# Side-chain replacements in a nanobody against a bacterial response regulator

## The starting design

The starting design was a nanobody (VHH) of 126 residues, modelled against a mostly helical face of a two-component system response regulator from Alphaproteobacteria. All structures and binding effects described here were computed, not measured.

Target sequence: MSLFRLLIVDDHPIVLAGLKLLLQGNDRFDVSGEANSARTARIEAERVQPDIIVTDLIMGDGDGIALIEDLRAILPAARIIVYSSRDETVWGPLVIYAGAHGYVAKSEPLETVAVALDRVVAGAIHLSEPVQQLLIGDLARRCDRRTDIGALSGRELQVLRLIGSGATLQSLAKELGLSVKTVGTYRERLKVKLGLDSVRMLERYAADHLAGRLDPS

Starting nanobody: EVQLVESGGGLVQPGGSLRLSCAASGRTSGILVMAWYRQAPGKGRELVAGITDGGFAGYADSVKGRFTISRDNAKNTLYLQMNSLRPEDTAVYYCVAFVIPPGSGSASYDSIYIYWGQGTLVTVSS

Predicted starting complex, target first:
């Protein structure tokens, strides 16, 4: 039985070394390639044709959400686990919406990556319980076209209020420590969850909320 | 695309039990969450319970402790065990699947696809 081919992506050499040591002698996974940037990750994905990819979110040359989307396009059958120091409650749902299959916080023991690898190649999604709870809540609200603003998560409400105050995608990204693309993803999710047909309607809804005008829902 | 077929609905007395099933077919890879929604006469659809691919379950407050959601990944089947049924549980129950978009050819990879079953009627009355 052949090993699963693994590509590891992180711009910190110590993380790459730690992952290789973790999987040394593993009877299921072979570290078949590594990359230290979003650009080289795309090149290595095409060259290596991995079954599974473990990638950081934030690297100096790019947006990790965009990288996930590109890797899914290059390798539709590949599984993607994000290994990141970012806040899992903000980023966990976002990487899943971008097409990833798992999230492991770098604050967790390194062995958690091995657990996530085993689960993800078996067809499961690997997320912490807090992130799974957020995911169910997010999806529940998408099916209610008359979503009360009180049903939004604290993070979603924070984003909505920043939009209502006139924040551009750039200023919202700066405020939250996110890429413009990631903030755009939040904005689309809010639009869908609130049952609004356009970004312009979302901006008006958000402004009305801040101004204390009647909730149009 | 995913097809969902519910079964197990019917008439039951208050305090009774029913088990709903939902068979998923088609492109079942990429199902992120499966859920049960219900719609009572004259009301909107509401979440009853959801379960992730990894088995983490969430419940509406009105059914906690009475209903249990589960899934059999080998059979691509979702279940809802409903115990201690009340007249206010009377509704059409819908199976729902939330699916990760395909990895290629889509400008909206961050959008989740939603598939609905046709529903099964549960009536709780004396």
């Amino acid at each position: 039985m052949s090993l699963f081919r693994l590509l590891i992506v992180d711009d910190h050499p110590i993380v790459l070394a730690g992952l290789k040591l973790l999987l040394q002698g593993n009877d299921r996974f072979d570290v078949s390639g590594e990359a230290n940037s979003a650009r080289t990750a795309r090149i290595e994905a095409e060259r290596v044709q991995p079954d599974i990819i473990v990638t950081d979110l934030i690297m100096g040359d790019g947006d990790g959400i965009a990288l996930i989307e590109d890797l899914r396009a290059i390798l539709p059958a590949a599984r993607i686990i994000v290994y990141s120091s970012r806040d899992e409650t903000v980023w966990g749902p976002l990487v899943i919406y971008a097409g990833a299959h798992g999230y492991v916080a770098k604050s967790e023991p390194l062995e958690t990556v091995a657990v996530a690898l085993d689960r993800v190649v078996a067809g499961a999604i690997h997320l912490s319980e807090p992130v799974q709870q957020l995911l169910i809540g997010d999806l529940a609200r998408r099916c209610d076209r008359r979503t009360d603003i009180g049903a939004l998560s604290g993070r979603e409400l924070q984003v909505l209020r920043l939009i209502g105050s006139g924040a551009t995608l750039q200023s919202l990204a700066k405020e939250l420590g996110l890429s413009v693309k990631t903030v755009g993803t939040y904005r689309e999710r809010l639009k869908v969850k609130l049952g609004l047909d356009s970004v312009r309607m979302l901006e008006r809804y958000a402004a009305d909320h801040l101004a204390g005008r009647l909730d149009p829902s | 695309e995913v097809q969902l077929v519910e079964s197990g609905g019917g008439l039951v007395q208050p305090g009774g039990s029913l088990r709903l099933s939902c068979a998923a077919s088609g492109r079942t890879s990429g199902i992120l969450v499966m859920a049960w929604y219900r719609q009572a006469p004259g009301k909107g659809r509401e979440l009853v319970a959801g379960i992730t691919d990894g088995g983490f379950a969430g419940y509406a407050d009105s059914v906690k402790g009475r209903f249990t959601i589960s899934r059999d990944n080998a059979k691509n089947t979702l279940y809802l065990q409903m115990n201690s049924l009340r007249p206010e549980d009377t509704a059409v129950y819908y199976c729902v699947a939330f699916v990760i978009p395909p990895g290629s050819g889509s400008a909206s990879y961050d959008s989740i696809y939603i598939y609905w079953g046709q529903g099964t009627l549960v009536t709780v009355s004396s």

Residues are numbered sequentially along each chain, without an antibody scheme. In CDR1, Leu32 and Val33 covered a hydrophobic patch formed by target Ile96, Ile125, Leu135 and Leu139. In CDR2, Thr52 hydrogen-bonded to target Gln132 and Asp53 to the backbone of target Ile125, while Phe56 lay along the adjoining helix. From CDR3, Phe98, Ile112 and Ile114 gathered around target Leu139, Arg142 and Cys143, with support from framework residues Tyr37, Leu47 and Trp116.

## Round 1: Gly54→Ile

Gly54→Ile in CDR2 was predicted to be very harmful. The glycine had only grazed target Arg119 and Ile125, and the variant could not be placed reliably. The loop may have needed glycine's small size or backbone freedom. The starting nanobody remained the working design.

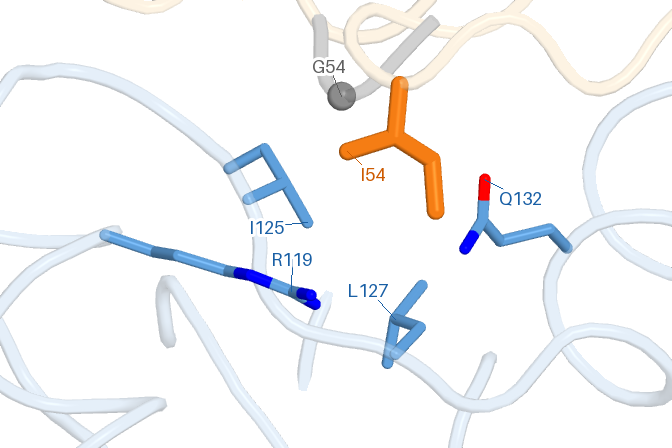
Gly54→Ile near target Arg119, Ile125, Leu127 and Gln132, with the old side chain gray, the new one orange and target residues blue. Each close-up shows one of several predicted models, with close polar atoms joined by dashes; the text counts only contacts that most of the models share.

## Round 2: Phe98→Leu

In CDR3, Phe98→Leu was predicted to be very helpful. Phenylalanine had rested on target Leu139 and Cys143, whereas leucine met Leu139 and Asp138. The nanobody shifted, bringing its Leu32, Val33 and Ala35 onto target Tyr97, Ile136 and Leu139, respectively, while giving up contacts with target Ala140 and Ile125. The smaller, still hydrophobic side chain probably let its neighbors settle against the helix. This variant became the working design.

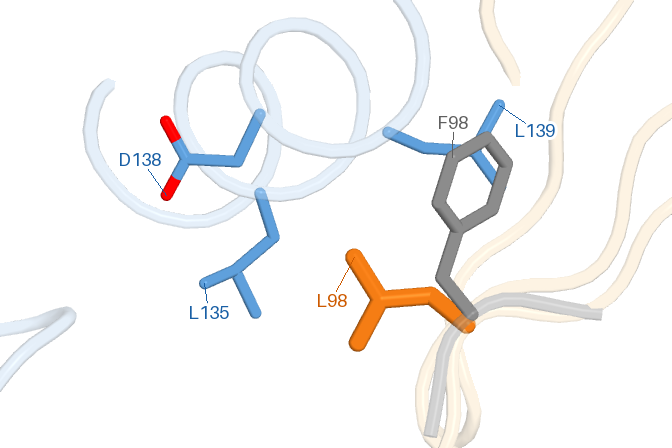
Phe98→Leu beside target Leu135, Asp138 and Leu139, with the old binder overlaid on the new pose.

## Round 3: Thr52→His, Ser106→Lys and Asp110→Glu

Together, Thr52→His, Ser106→Lys and Asp110→Glu were predicted to do great harm. No dependable pose emerged. Thr52 had hydrogen-bonded to target Gln132 and lain against Ile136, while the other two residues scarcely reached the target. Crowding by histidine was therefore a plausible cause, though it was not tested alone.

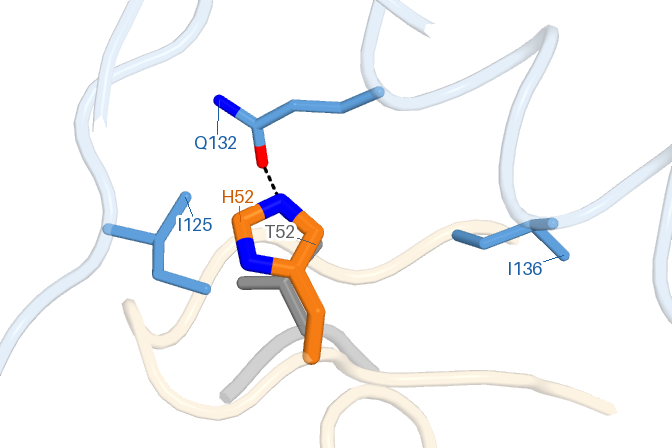
Thr52→His among target Ile125, Gln132 and Ile136.

## Round 4: Leu32→Tyr, Gly105→Asn and Tyr109→Asn

The prediction for Leu32→Tyr, Gly105→Asn and Tyr109→Asn was strongly harmful. Binder Leu32 had sat against target Ile96, Tyr97 and Leu135, and binder Tyr109 against target Tyr97 and Asp138; Gly105 merely brushed target Glu69. Two changes around target Tyr97 may have spoiled the packing, but the variant's pose was too uncertain to tell.

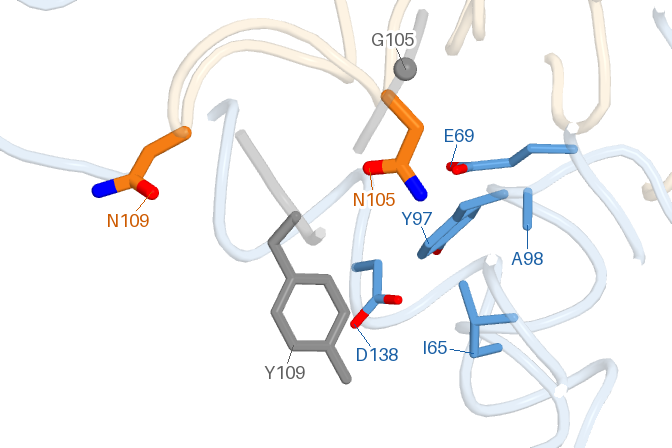
Tyr109→Asn and Gly105→Asn, overlaid on the earlier pose, near target Glu69, Tyr97 and Asp138.

## Round 5: Phe56→Lys

On its own, Phe56→Lys was predicted to be very harmful. The ring had spanned target Glu129, Gln132, Gln133 and Ile136. Lysine kept only Gln133 and formed no salt bridge with Glu129. As the pose moved, binder Tyr37 gained hydrogen bonds to the target backbone, but binder Leu32 left its hydrophobic patch. Despite its polar residues, this stretch of helix seemed to favor a nonpolar cover over a flexible, charged one.

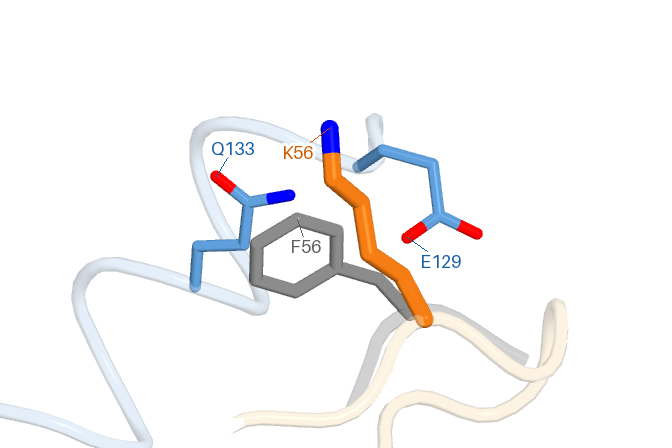
Phe56→Lys beside target Glu129 and Gln133, with the old binder overlaid on the new pose.

## Round 6: Phe56→Val, Ile100→Val and Ala107→Gly

Combining Phe56→Val, Ile100→Val and Ala107→Gly was predicted to be harmless but no improvement, so they were not kept. In a shifted pose, Val56 still covered target Glu129, Gln132 and Gln133, perhaps explaining why it was tolerated where lysine was not. Val100 retained target Tyr97 but lost Ile96, and Gly107 gave up target Ala98.

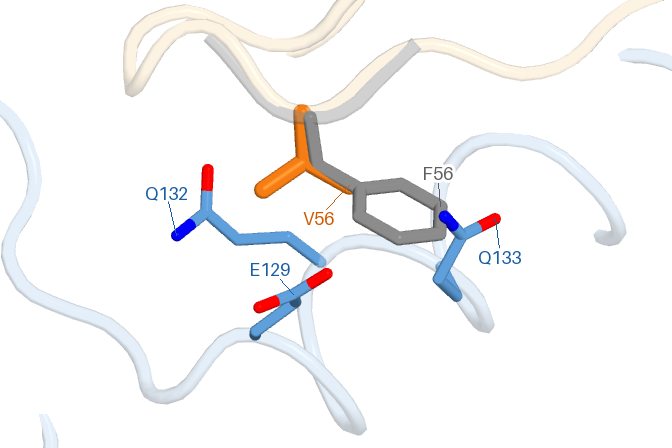
Phe56→Val against target Glu129, Gln132 and Gln133, with the old binder superimposed.

## Round 7: Val96→Ile

Val96→Ile was predicted to be severely harmful. Valine had touched target Leu139, and isoleucine reached Cys143 as well. However, binder Ala35 lost target Leu139, and binder Leu98 lost target Asp138. The extra carbon may have overfilled an already snug space.

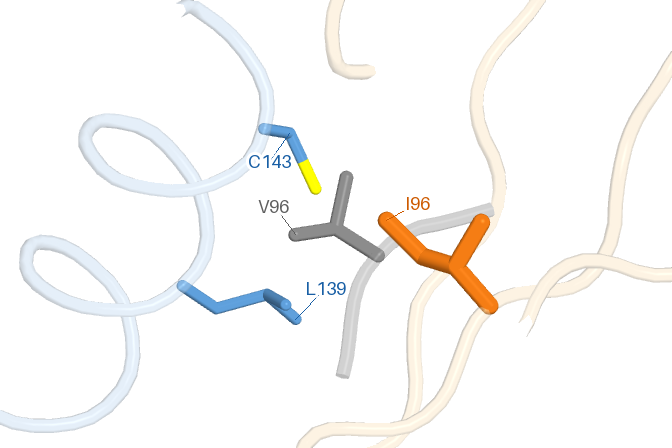
Val96→Ile next to target Leu139 and Cys143.

## Round 8: Ser104→Phe, Gly105→Lys and Ile112→Phe

A large harmful effect was predicted for Ser104→Phe, Gly105→Lys and Ile112→Phe. Phe104 found target Arg72, while Lys105 hardly engaged target Glu69. Phe112 kept the backbone hydrogen bond to target Arg142 but no longer packed against it, and binder Ile100 lost target Tyr97. Added bulk may have disturbed CDR3, although no single replacement could be blamed.

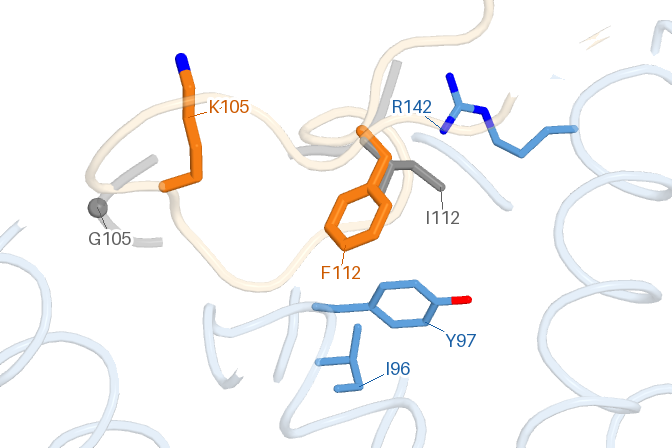
Ile112→Phe and Gly105→Lys with target Ile96, Tyr97 and Arg142, the old binder superimposed.

## Round 9: Gly50→Asn, Phe56→Gln and Tyr109→Ile

As a group, Gly50→Asn, Phe56→Gln and Tyr109→Ile were predicted to be very harmful. They removed two aromatic rings from the interface and added a side chain where glycine had skimmed target Ile136. Without a trustworthy pose, lost packing could not be distinguished from crowding.

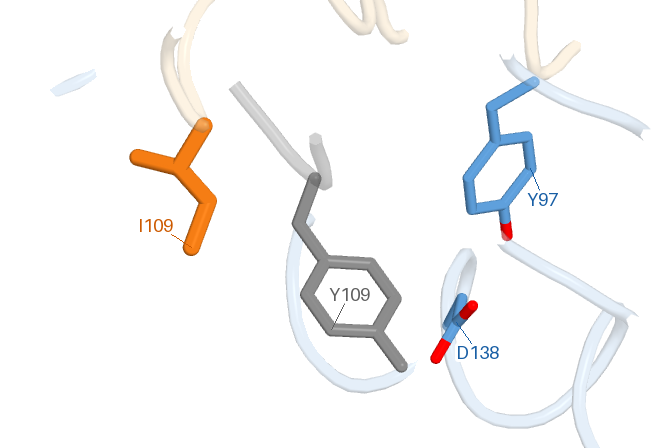
Tyr109→Ile, overlaid on the earlier pose, near target Tyr97 and Asp138.

## Round 10: Ala107→Gly, Tyr109→Ser and Ile112→Val

Ala107→Gly, Tyr109→Ser and Ile112→Val were predicted to be neutral, leaving the working design unchanged. Ser109 lost tyrosine's packing against target Tyr97 and Asp138 but preserved the backbone hydrogen bond to Arg142. Val112 still leaned on target Tyr97 and Arg142, which may have sufficed to hold the loop.

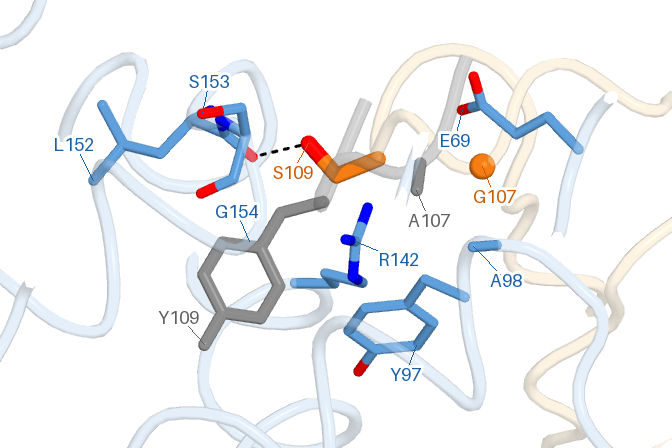
Tyr109→Ser and Ala107→Gly near target Glu69, Tyr97, Ala98 and Arg142, with the old binder superimposed.

## Round 11: Ile100→Val, Tyr109→Ser and Ile112→Val

Neither help nor harm was predicted from Ile100→Val, Tyr109→Ser and Ile112→Val, and they were set aside. Ser109 moved to target Ser153, while both valines stayed on target Tyr97. Shorter aliphatic side chains apparently covered that ring adequately.

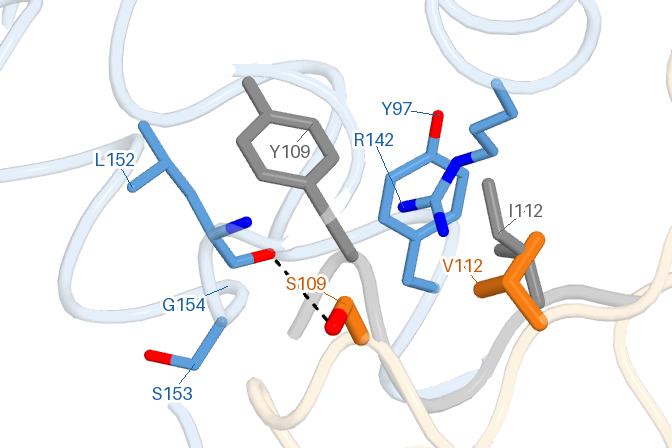
Tyr109→Ser and Ile112→Val near target Tyr97, Arg142 and Ser153, with the old binder superimposed.

## Round 12: Phe56→Val, Ser106→Arg and Tyr113→Asp

Phe56→Val, Ser106→Arg and Tyr113→Asp were predicted to be harmless, with no gain to carry forward. Val56 again kept the ring's partners except target Ile136. Arg106 made a backbone hydrogen bond to target Glu69 but no salt bridge, and binder position 113 had no stable contact before or after.

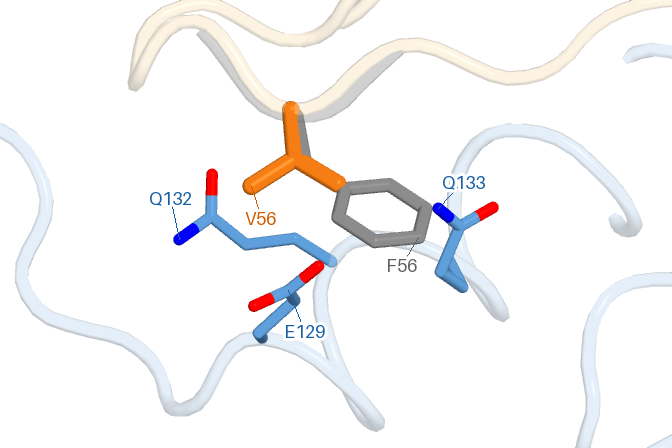
Phe56→Val beside target Glu129, Gln132 and Gln133, with the old binder overlaid on the new pose.

## Round 13: Phe56→Val, Gly105→Ser and Ile114→Asp

The predicted effect of Phe56→Val, Gly105→Ser and Ile114→Asp was neutral, and the working design stood. Val56 behaved as before. Ile114 had touched target Leu139 and Arg142, but neither Asp114 nor Ser105 held a lasting contact. The pose shifted and binder Tyr37 and Leu47 engaged target Leu139, possibly compensating.

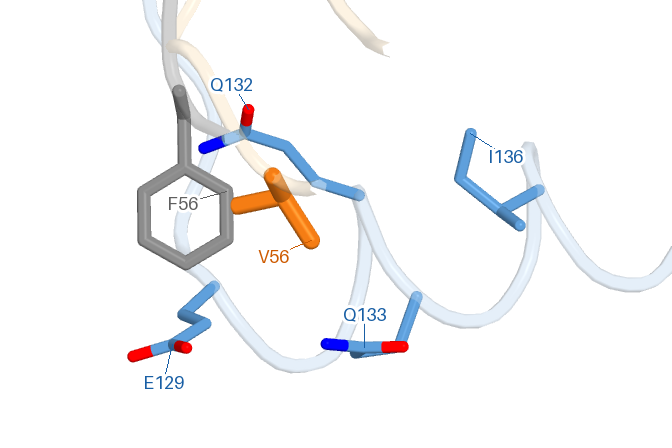
Phe56→Val with target Glu129, Gln132, Gln133 and Ile136.

## Round 14: Ile100→Val

Alone, Ile100→Val was predicted to be harmless but brought no advantage and was not adopted. Valine released target Ile96 and kept Tyr97, suggesting that isoleucine's extra reach contributed little.

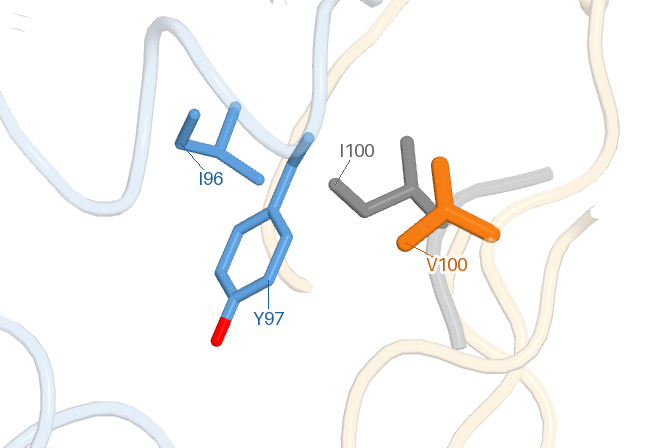
Ile100→Val beside target Ile96 and Tyr97.

## Round 15: Tyr109→Ser, Ile112→Val and Ile114→Asp

In combination, Tyr109→Ser, Ile112→Val and Ile114→Asp were predicted to be harmful. Asp114 formed a salt bridge with target Arg142, but binder positions 109 and 112 lost their backbone hydrogen bonds to it. The pose shifted, and CDR1 lost contacts with target Tyr97, Leu135 and Ile136. Each replacement had been tolerated in other company, so their losses probably accumulated.

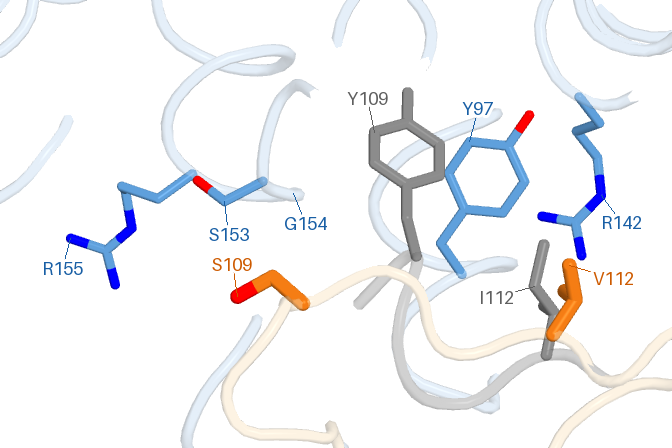
Tyr109→Ser and Ile112→Val among target Tyr97, Arg142 and Ser153, with the old binder superimposed.

## Round 16: Gly58→Ala, Ile100→Arg and Ile114→Thr

Gly58→Ala, Ile100→Arg and Ile114→Thr were predicted to be helpful and entered the working design. Where isoleucine had rested on target Ile96 and Tyr97, Arg100 hydrogen-bonded to the backbone of target Ile96 and Ala100 and lay against Gly99. Arginine's long reach and hydrogen-bond donors suit the carbonyls exposed at a helix end. Thr114 kept target Arg142 and exchanged Leu139 for Cys143, while Ala58 only brushed target Ile136 and Leu214. The arginine offered the most plausible explanation, but its contribution was not isolated.

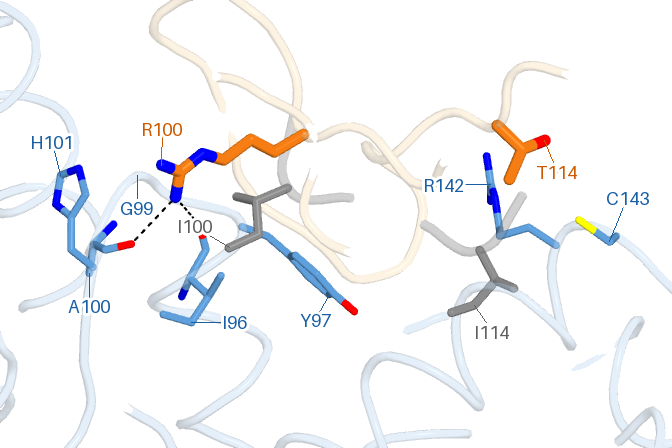
Ile100→Arg and Ile114→Thr with target Ile96, Gly99, Ala100, Arg142 and Cys143.

## The resulting design and what the predictions favored

The best design carried Gly58→Ala, Phe98→Leu, Ile100→Arg and Ile114→Thr. It was predicted to be far better than the start, and its interface was modelled with confidence.

Final nanobody: EVQLVESGGGLVQPGGSLRLSCAASGRTSGILVMAWYRQAPGKGRELVAGITDGGFAAYADSVKGRFTISRDNAKNTLYLQMNSLRPEDTAVYYCVALVRPPGSGSASYDSIYTYWGQGTLVTVSS

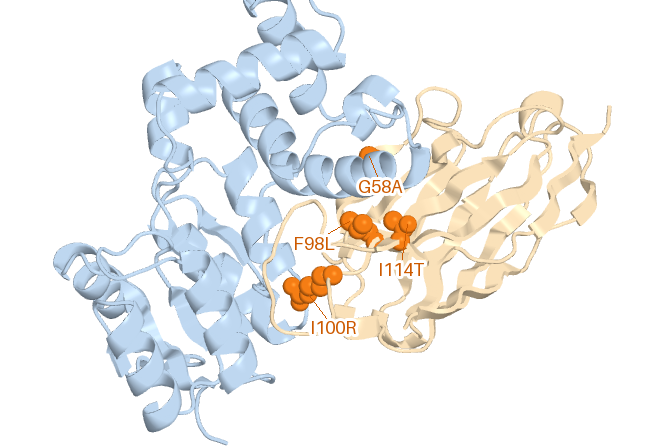
The final complex, with the target pale blue, the binder pale orange and side chains that differ from the start as orange spheres.

The predictions favored compact hydrophobic side chains around target Leu139, supplied by binder Val33, Ala35, Val96 and Leu98. Size mattered here: isoleucine at 96 and phenylalanine at 98 both fared much worse. Along target Glu129 to Ile136, they favored a nonpolar residue at binder position 56, with valine tolerated in combinations. Binder Leu32 on the hydrophobic patch and Thr52 at target Gln132 appeared worth keeping, although both were changed only alongside other residues.

In CDR3, the favored combination placed arginine at 100 against the target backbone and threonine at 114 against target Arg142 and Cys143, retaining an aliphatic residue at 112 on target Tyr97. In the final model, binder Asp110 formed salt bridges with target Arg141 and Arg142, and binder Tyr109 nestled among target Pro93, Tyr97, Leu157 and Arg161, though serine had sometimes been tolerated there earlier. The predictions argued against a bulky replacement for binder Gly54, lysine at 56, extra volume facing target Leu139, and trimming binder positions 109, 112 and 114 all at once.